Scientist: The starting design is a nanobody against phosphoribosylanthranilate isomerase from Sordariomycetidae. How does it sit?

The target, possibly one domain of the enzyme: MAAPIPVASLGRDAKVSEAVRERLLPDYDVVHTCLDLAAAEVELPALFGGNLQTANAAGLGSNATKPADQRAVPQLVLFGGDIPDDEVSRITAAIRVQAPAVRSVKVSKLDVLKAGGLGPNPDVIAKVYRKKIAKDE

The starting design: QVQLVESGGGMVQPGGSLRLSCAASGFLSSIDALSWVRRAPGKGPEWVSTIFWSSGDTNYADSVKGRFTISRDNAKNTLYLQMNSLKPEDTALYYCAATLYYPEWYHWGQGTQVTVSS

Backbone model:
């Protein structure tokens, strides 16, 4: 029915990021995932600004397997619990230079614990992402 | 590394009280917050309470508000959970957890058993 909403993410663990991507479908499609802050500072502002040629150093997300003309510009950015809050703010601000209306959503380590996770549980992380995305609409 | 050791569990009748302790050692400057989490028989983990290391701010699950008090003694690096007005549904294995600053997630103790029954 409705196409997935394209999103981007920054996390630190490829396996967790891929597992969370699987659980966010079909409502959200993680089109581009960064695994380090330096890549995120370059790739995410470019991508949100409409540069579909931007590098994808981690090679993660559905854009990675598509030619540039078939890639999607994400509508929001997701941050994992292992990204410090000051870095979340800094990267969000850099993205907003290119896309002023972008939303950012973080699932903190405490959020996961409160939701019953004992660590970076992708089922719990995805559930909390869905809850936070819906709440801020 | 951070090490956490819980103690103070036991059997108590409904309406009774217990105080759990969690002794923290190691690199304590890496701790953002300390929490109590419990696991009742046949159930998944349930967050109980958190205290933030620096600010001392506290937070509680709705199921324990007004009955449980989280606190700490900085001189002893010890976290406490004072549990009053205990109910049979409070029966669980209680864990102490440290939420660390980046990059680590949690460190856990081994747990201490609380049993509330007549």
């Amino acid at each position: 029915m409705a196409a997935p909403i394209p999103v981007a993410s920054l996390g630190r663990d490829a396996k967790v990021s891929e597992a969370v991507r699987e659980r966010l479908l079909p409502d959200y499609d993680v089109v581009h995932t960064c695994l380090d802050l330096a890549a995120a500072e370059v790739e995410l502002p470019a991508l949100f600004g409409g540069n579909l040629q931007t590098a994808n150093a981690a090679g993660l997300g559905s854009n990675a397997t598509k030619p540039a003309d078939q890639r999607a510009v994400p509508q929001l950015v997701l941050f994992g619990g292992d990204i410090p809050d000051d870095e979340v703010s800094r990267i969000t601000a850099a993205i907003r230079v290119q896309a002023p209306a972008v939303r950012s959503v973080k699932v903190s380590k405490l959020d996961v614990l409160k939701a019953g996770g004992l660590g970076p549980n992708p089922d719990v992380i995805a559930k909390v992402y869905r809850k936070k995305i819906a709440k801020d609409e | 590394q951070v090490q956490l050791v819980e103690s103070g569990g036991g059997m108590v009748q409904p309406g009774g009280s217990l105080r759990l302790s969690c002794a923290a050692s190691g690199f304590l400057s890496s701790i953002d917050a300390l929490s109590w989490v419990r696991r009742a028989p046949g159930k998944g983990p349930e967050w109980v309470s958190t205290i933030f290391w620096s600010s001392g701010d506290t937070n509680y699950a709705d199921s324990v508000k007004g009955r449980f008090t989280i606190s700490r003694d900085n001189a002893k690096n010890t976290l406490y959970l004072q549990m009053n007005s205990l109910k049979p549904e409070d029966t669980a294995l209680y864990y102490c957890a440290a939420t660390l600053y980046y990059p680590e997630w949690y460190h856990w103790g081994q747990g201490t058993q609380v049993t509330v029954s007549s």

Colleague: Every structure and binding effect here is computed rather than measured. Numbering is sequential along each chain, with no antibody scheme.

The nanobody lies against a target helix carrying K109 to K114 and the loop from G116 to P120. Its framework residues V37, P45, W47 and W108 together cover target L113, K114, G116 and L118, while T50 and F52 in CDR2 meet target L110. CDR3 gathers around target K109, with its W105 and Y106 also reaching the loop. This design is our first template.

Scientist: What happens with T99Y and Y106I, both in CDR3?

Colleague: Predicted affinity falls sharply. In the template, both residues rest against target K109, and Y106 also hydrogen-bonds to the target backbone at K109 and L113. The candidate cannot be placed reliably. Crowding at 99 or loss of the tyrosine at 106 could be responsible.

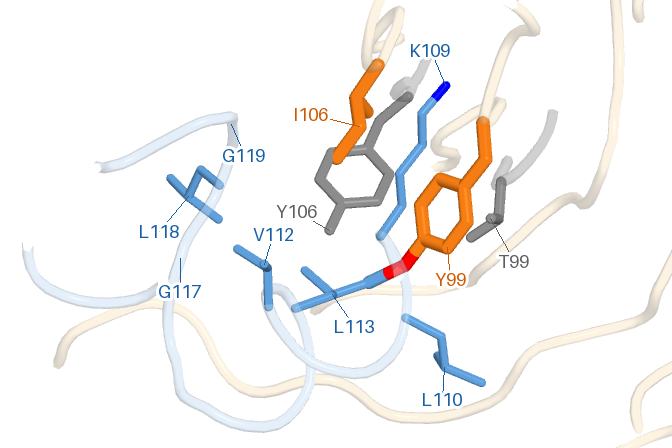
T99Y and Y106I, with old side chains gray, new ones orange, and target residues including K109, L113 and L118 blue. In every panel, a dashed line is a polar contact in that particular model; the text goes by what most predictions agree on, which may be fewer bonds.

Scientist: And Y102D with E104S, in the same loop?

Colleague: Computed binding is about level, so the template stays. Y102 only grazes target R12 and K109, whereas D102 makes a backbone hydrogen bond to K109. S104 keeps the backbone bond that E104 makes to that lysine. An added hydrogen bond need not bring a net benefit.

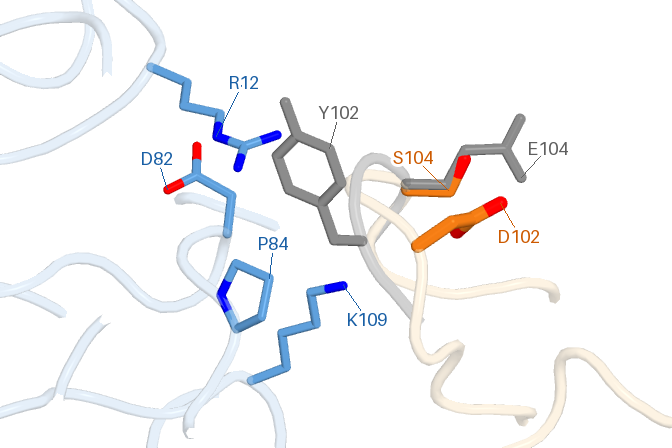
Y102D and E104S beside target R12, D82, P84 and K109.

Scientist: What does Y106L do alone?

Colleague: The predicted effect is neutral, and the template is kept. Leucine still lies against target L118 but gives up the tyrosine's hydrogen bonds and its packing with target K109, L113 and G119. The contacts do not explain why that costs so little.

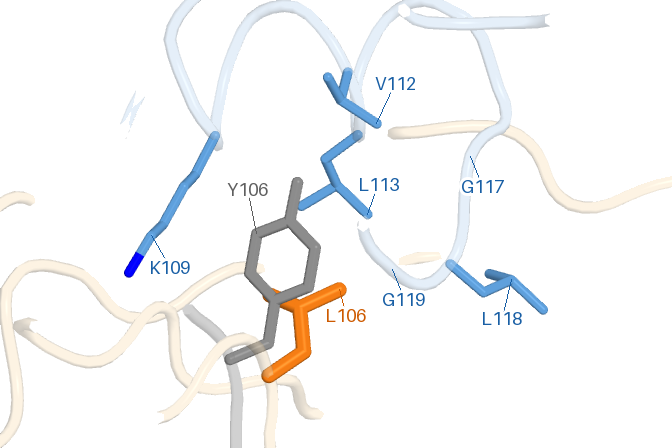
Y106L near target K109, L113, L118 and G119.

Scientist: Suppose T50L in CDR2 is paired with Y106W.

Colleague: That is a large predicted loss. T50 normally touches target L110, and Y106 spans the target's helix and loop, but no dependable binding mode emerges here. Both replacements are bigger, so either may overfill its space.

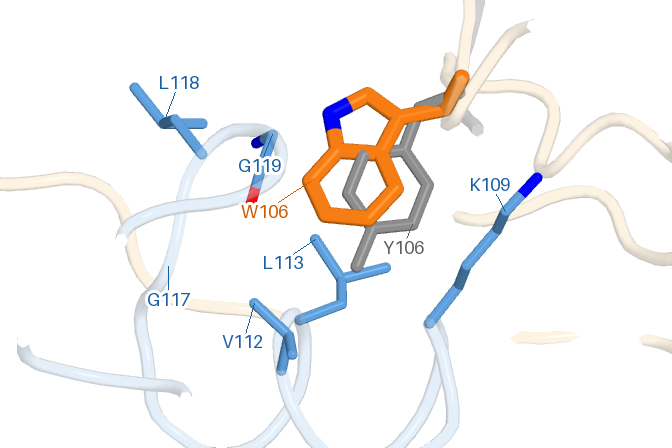
Y106W with target K109, V112, L113 and L118.

Scientist: How about Y102Q and W105N in CDR3?

Colleague: The candidate is far inferior by the score, and its placement is uncertain. Y102 has little contact to lose, but W105 spreads over target K109, V112, G119 and P120. Trading that broad ring for a small amide is the likelier cause, though the pair does not isolate it.

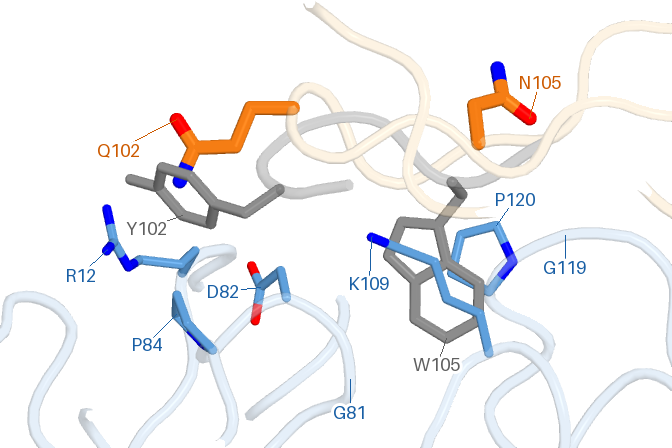
Y102Q and W105N near target R12, D82, K109 and P120.

Scientist: What comes of L100A with Y102G?

Colleague: Predicted affinity rises, and this becomes the template. A100 keeps the leucine's backbone hydrogen bond to target K109, and G102 adds one where tyrosine hardly made contact. Smaller side chains may let CDR3 settle around the lysine. The earlier D102 forms that bond too without a net benefit, so the bond alone is an incomplete explanation.

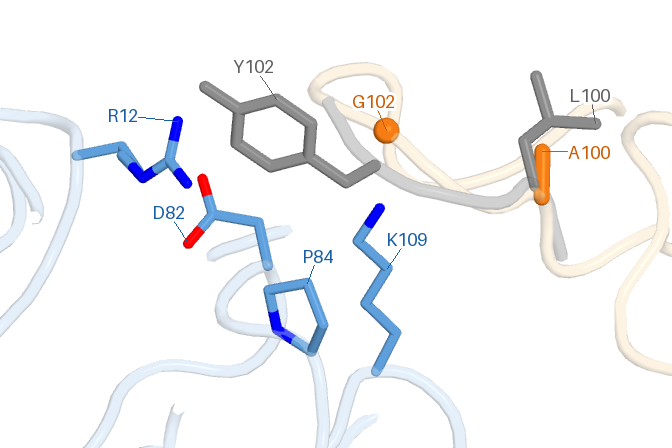
L100A and Y102G alongside target R12, D82, P84 and K109.

Scientist: On that template, what does F52N do in CDR2?

Colleague: Computed binding is essentially unchanged, and F52 stays. The phenyl ring leans on target L110, while asparagine has no lasting contact. That suggests this piece of hydrophobic packing contributes little.

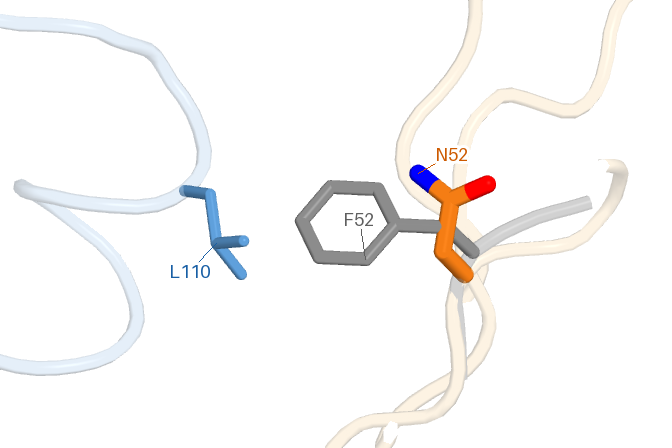
F52N next to target L110.

Scientist: Back in CDR3, what about A100D and E104K?

Colleague: They give a predicted gain, and both are carried forward. D100 retains the backbone hydrogen bond to target K109, while K104 loses the one E104 made. Elsewhere, binder Y101 gains a backbone bond to K109, and binder W105 a hydrogen bond to target D82. Moving the negative charge may rearrange the loop favorably around the lysine, but neither mutation can be credited alone.

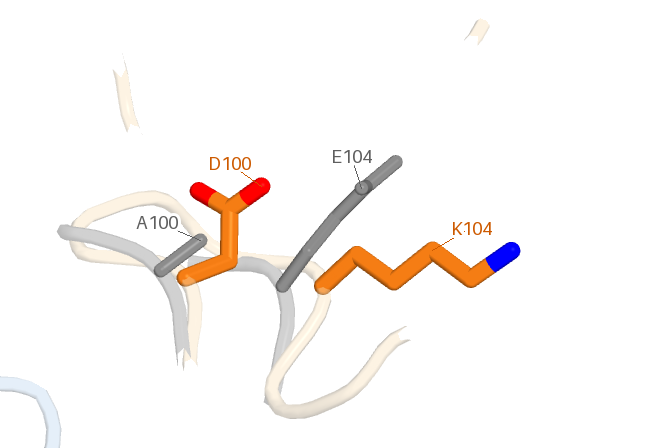
A100D and E104K, with no target residue close enough to be drawn.

Scientist: How do G102P and Y106H fare?

Colleague: Computed binding goes down, so the template holds. P102 loses the glycine's bond to target K109, and H106 keeps only packing with target K109 and L113. Binder D100 and Y101 lose their backbone bonds too, although D100 now forms a salt bridge with K109, and binder T99 shifts to target L110. Proline's rigidity may distort the loop, with histidine possibly contributing.

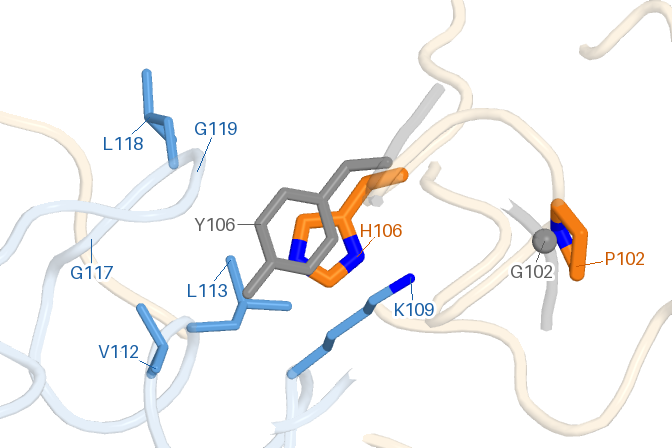
G102P and Y106H with target K109, L113, L118 and G119.

Scientist: And D100N together with W105I?

Colleague: The predicted effect is strongly negative, with no trustworthy arrangement of the complex. Asparagine removes a charge but could in principle keep the backbone bond to target K109. Isoleucine can neither donate the tryptophan's hydrogen bond to target D82 nor match its flat surface, so I suspect position 105 more.

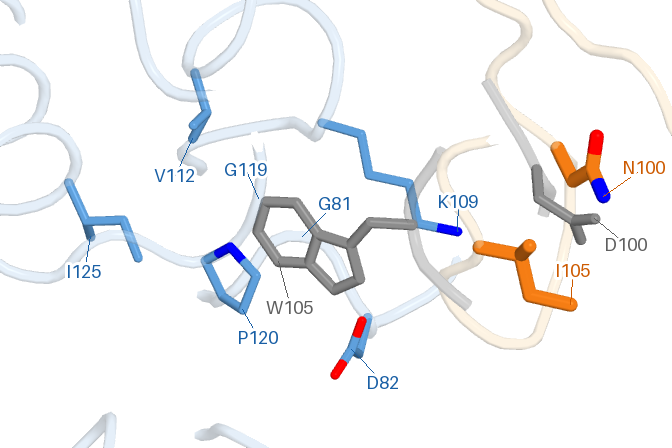
D100N and W105I near target D82, K109, V112 and P120.

Scientist: What if S35Q in CDR1 accompanies G102N?

Colleague: Predicted affinity drops steeply, and the candidate has no clear position on the target. S35 only brushes target L110 and L113, yet there may be no room for glutamine. Asparagine might also disfavor the backbone shape that lets G102 bond to target K109.

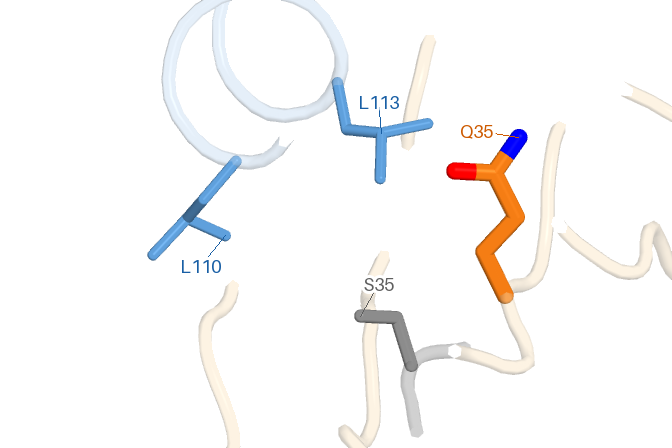
S35Q beside target L110 and L113.

Scientist: Take S35R with Y101D in CDR3.

Colleague: This pair is far inferior by the score. Arginine puts a long, charged side chain where serine sits beside two target leucines, plausibly a poor match. Aspartate could also disturb Y101's backbone bond to target K109. The modelled complex is too uncertain to tell.

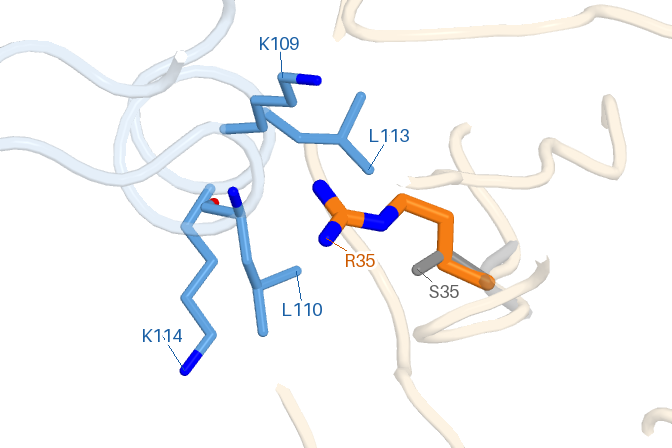
S35R laid onto the template's pose, with target K109, L110, L113 and K114.

Scientist: What about S35N and Y106R?

Colleague: Computed binding goes down a long way, leaving no reliable contacts to inspect. Asparagine modestly enlarges position 35, and arginine brings charge to where Y106 lies against target L113 and L118. Either could be unwelcome on that hydrophobic surface.

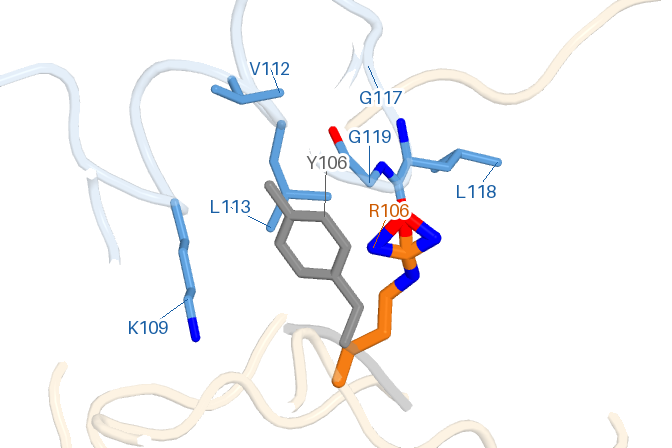
Y106R near target K109, V112, L113 and L118.

Scientist: How does W105Y with Y106V compare?

Colleague: It brings a heavy predicted loss and no settled binding mode. In the template, these neighboring rings cover the target's helix and loop. Tyrosine may not reproduce the indole's fit or its bond to target D82, and short, branched valine may not reach target L118 as leucine does.

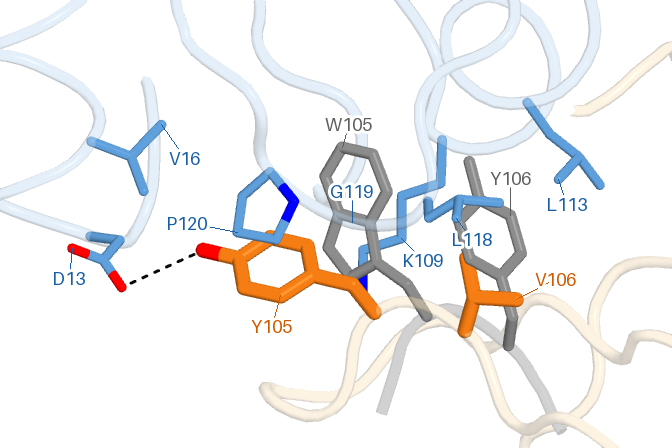
W105Y and Y106V with target K109, L113, L118 and P120.

Scientist: What does T99I do alone in CDR3?

Colleague: It is superior by the score and joins the template. Threonine contacts target K109, and isoleucine keeps that contact while extending to target L110 and L113. Replacing a hydroxyl with a larger hydrocarbon group probably suits those leucines, and here the credit belongs to one mutation.

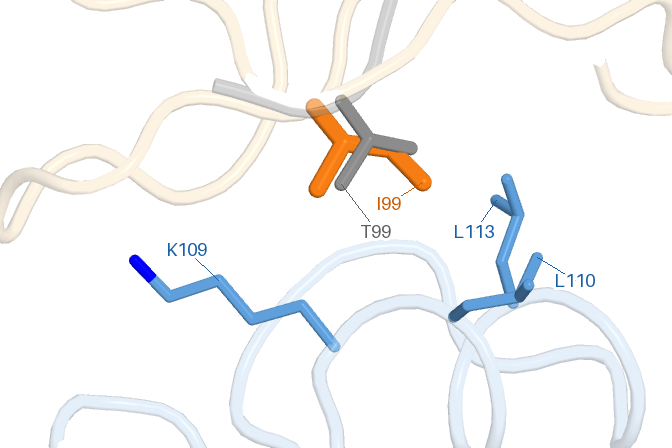
T99I beside target K109, L110 and L113.

Scientist: And T50F combined with W105E?

Colleague: Predicted affinity falls far below the template's, and no convincing complex is found. Phenylalanine may crowd target L110, where threonine fits. Glutamate removes the tryptophan's packing and would put a negative charge near target D82, its former hydrogen-bond partner. Either could account for the result.

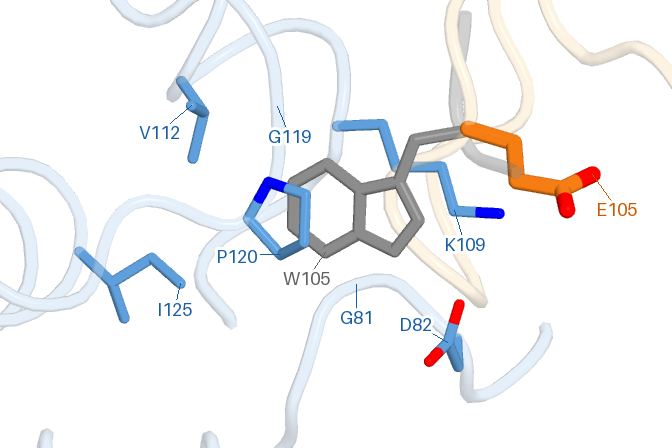
W105E laid onto the template's pose, with target D82, K109, V112 and P120.

Scientist: Which design ranks highest overall?

Colleague: The one carrying T99I, L100D, Y102G and E104K relative to the start. It is far superior to the starting design by the score, and its interface is predicted with confidence.

Its sequence: QVQLVESGGGMVQPGGSLRLSCAASGFLSSIDALSWVRRAPGKGPEWVSTIFWSSGDTNYADSVKGRFTISRDNAKNTLYLQMNSLKPEDTALYYCAAIDYGPKWYHWGQGTQVTVSS

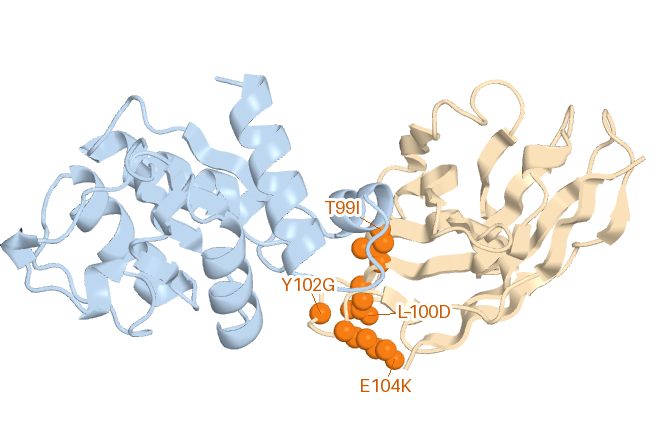
The whole final complex, with the target pale blue, the binder pale orange and side chains that differ from the start as orange spheres.

Scientist: So what does this target want from a binder?

Colleague: The predictions favor hydrophobic cover for target L110, L113 and L118, together with a CDR3 backbone that hydrogen-bonds to target K109. Binder I99 supplies well-supported aliphatic packing, beside framework V37, P45, W47 and W108, which are never varied here. Binder D100, Y101 and G102 supply the backbone bonds, with K104 making no steady contact, so loop shape seems to matter there.

They also favor tryptophan at binder 105, lying across the target's helix and loop and bonding to D82. Tyrosine suits 106, although leucine is tolerated, as is asparagine at 52. The changes to avoid are replacing W105, enlarging S35 or T50, and putting proline at 102, tyrosine at 99 or a positive charge at 106. Each of those cautions comes from paired mutations, so the individual blame remains an inference.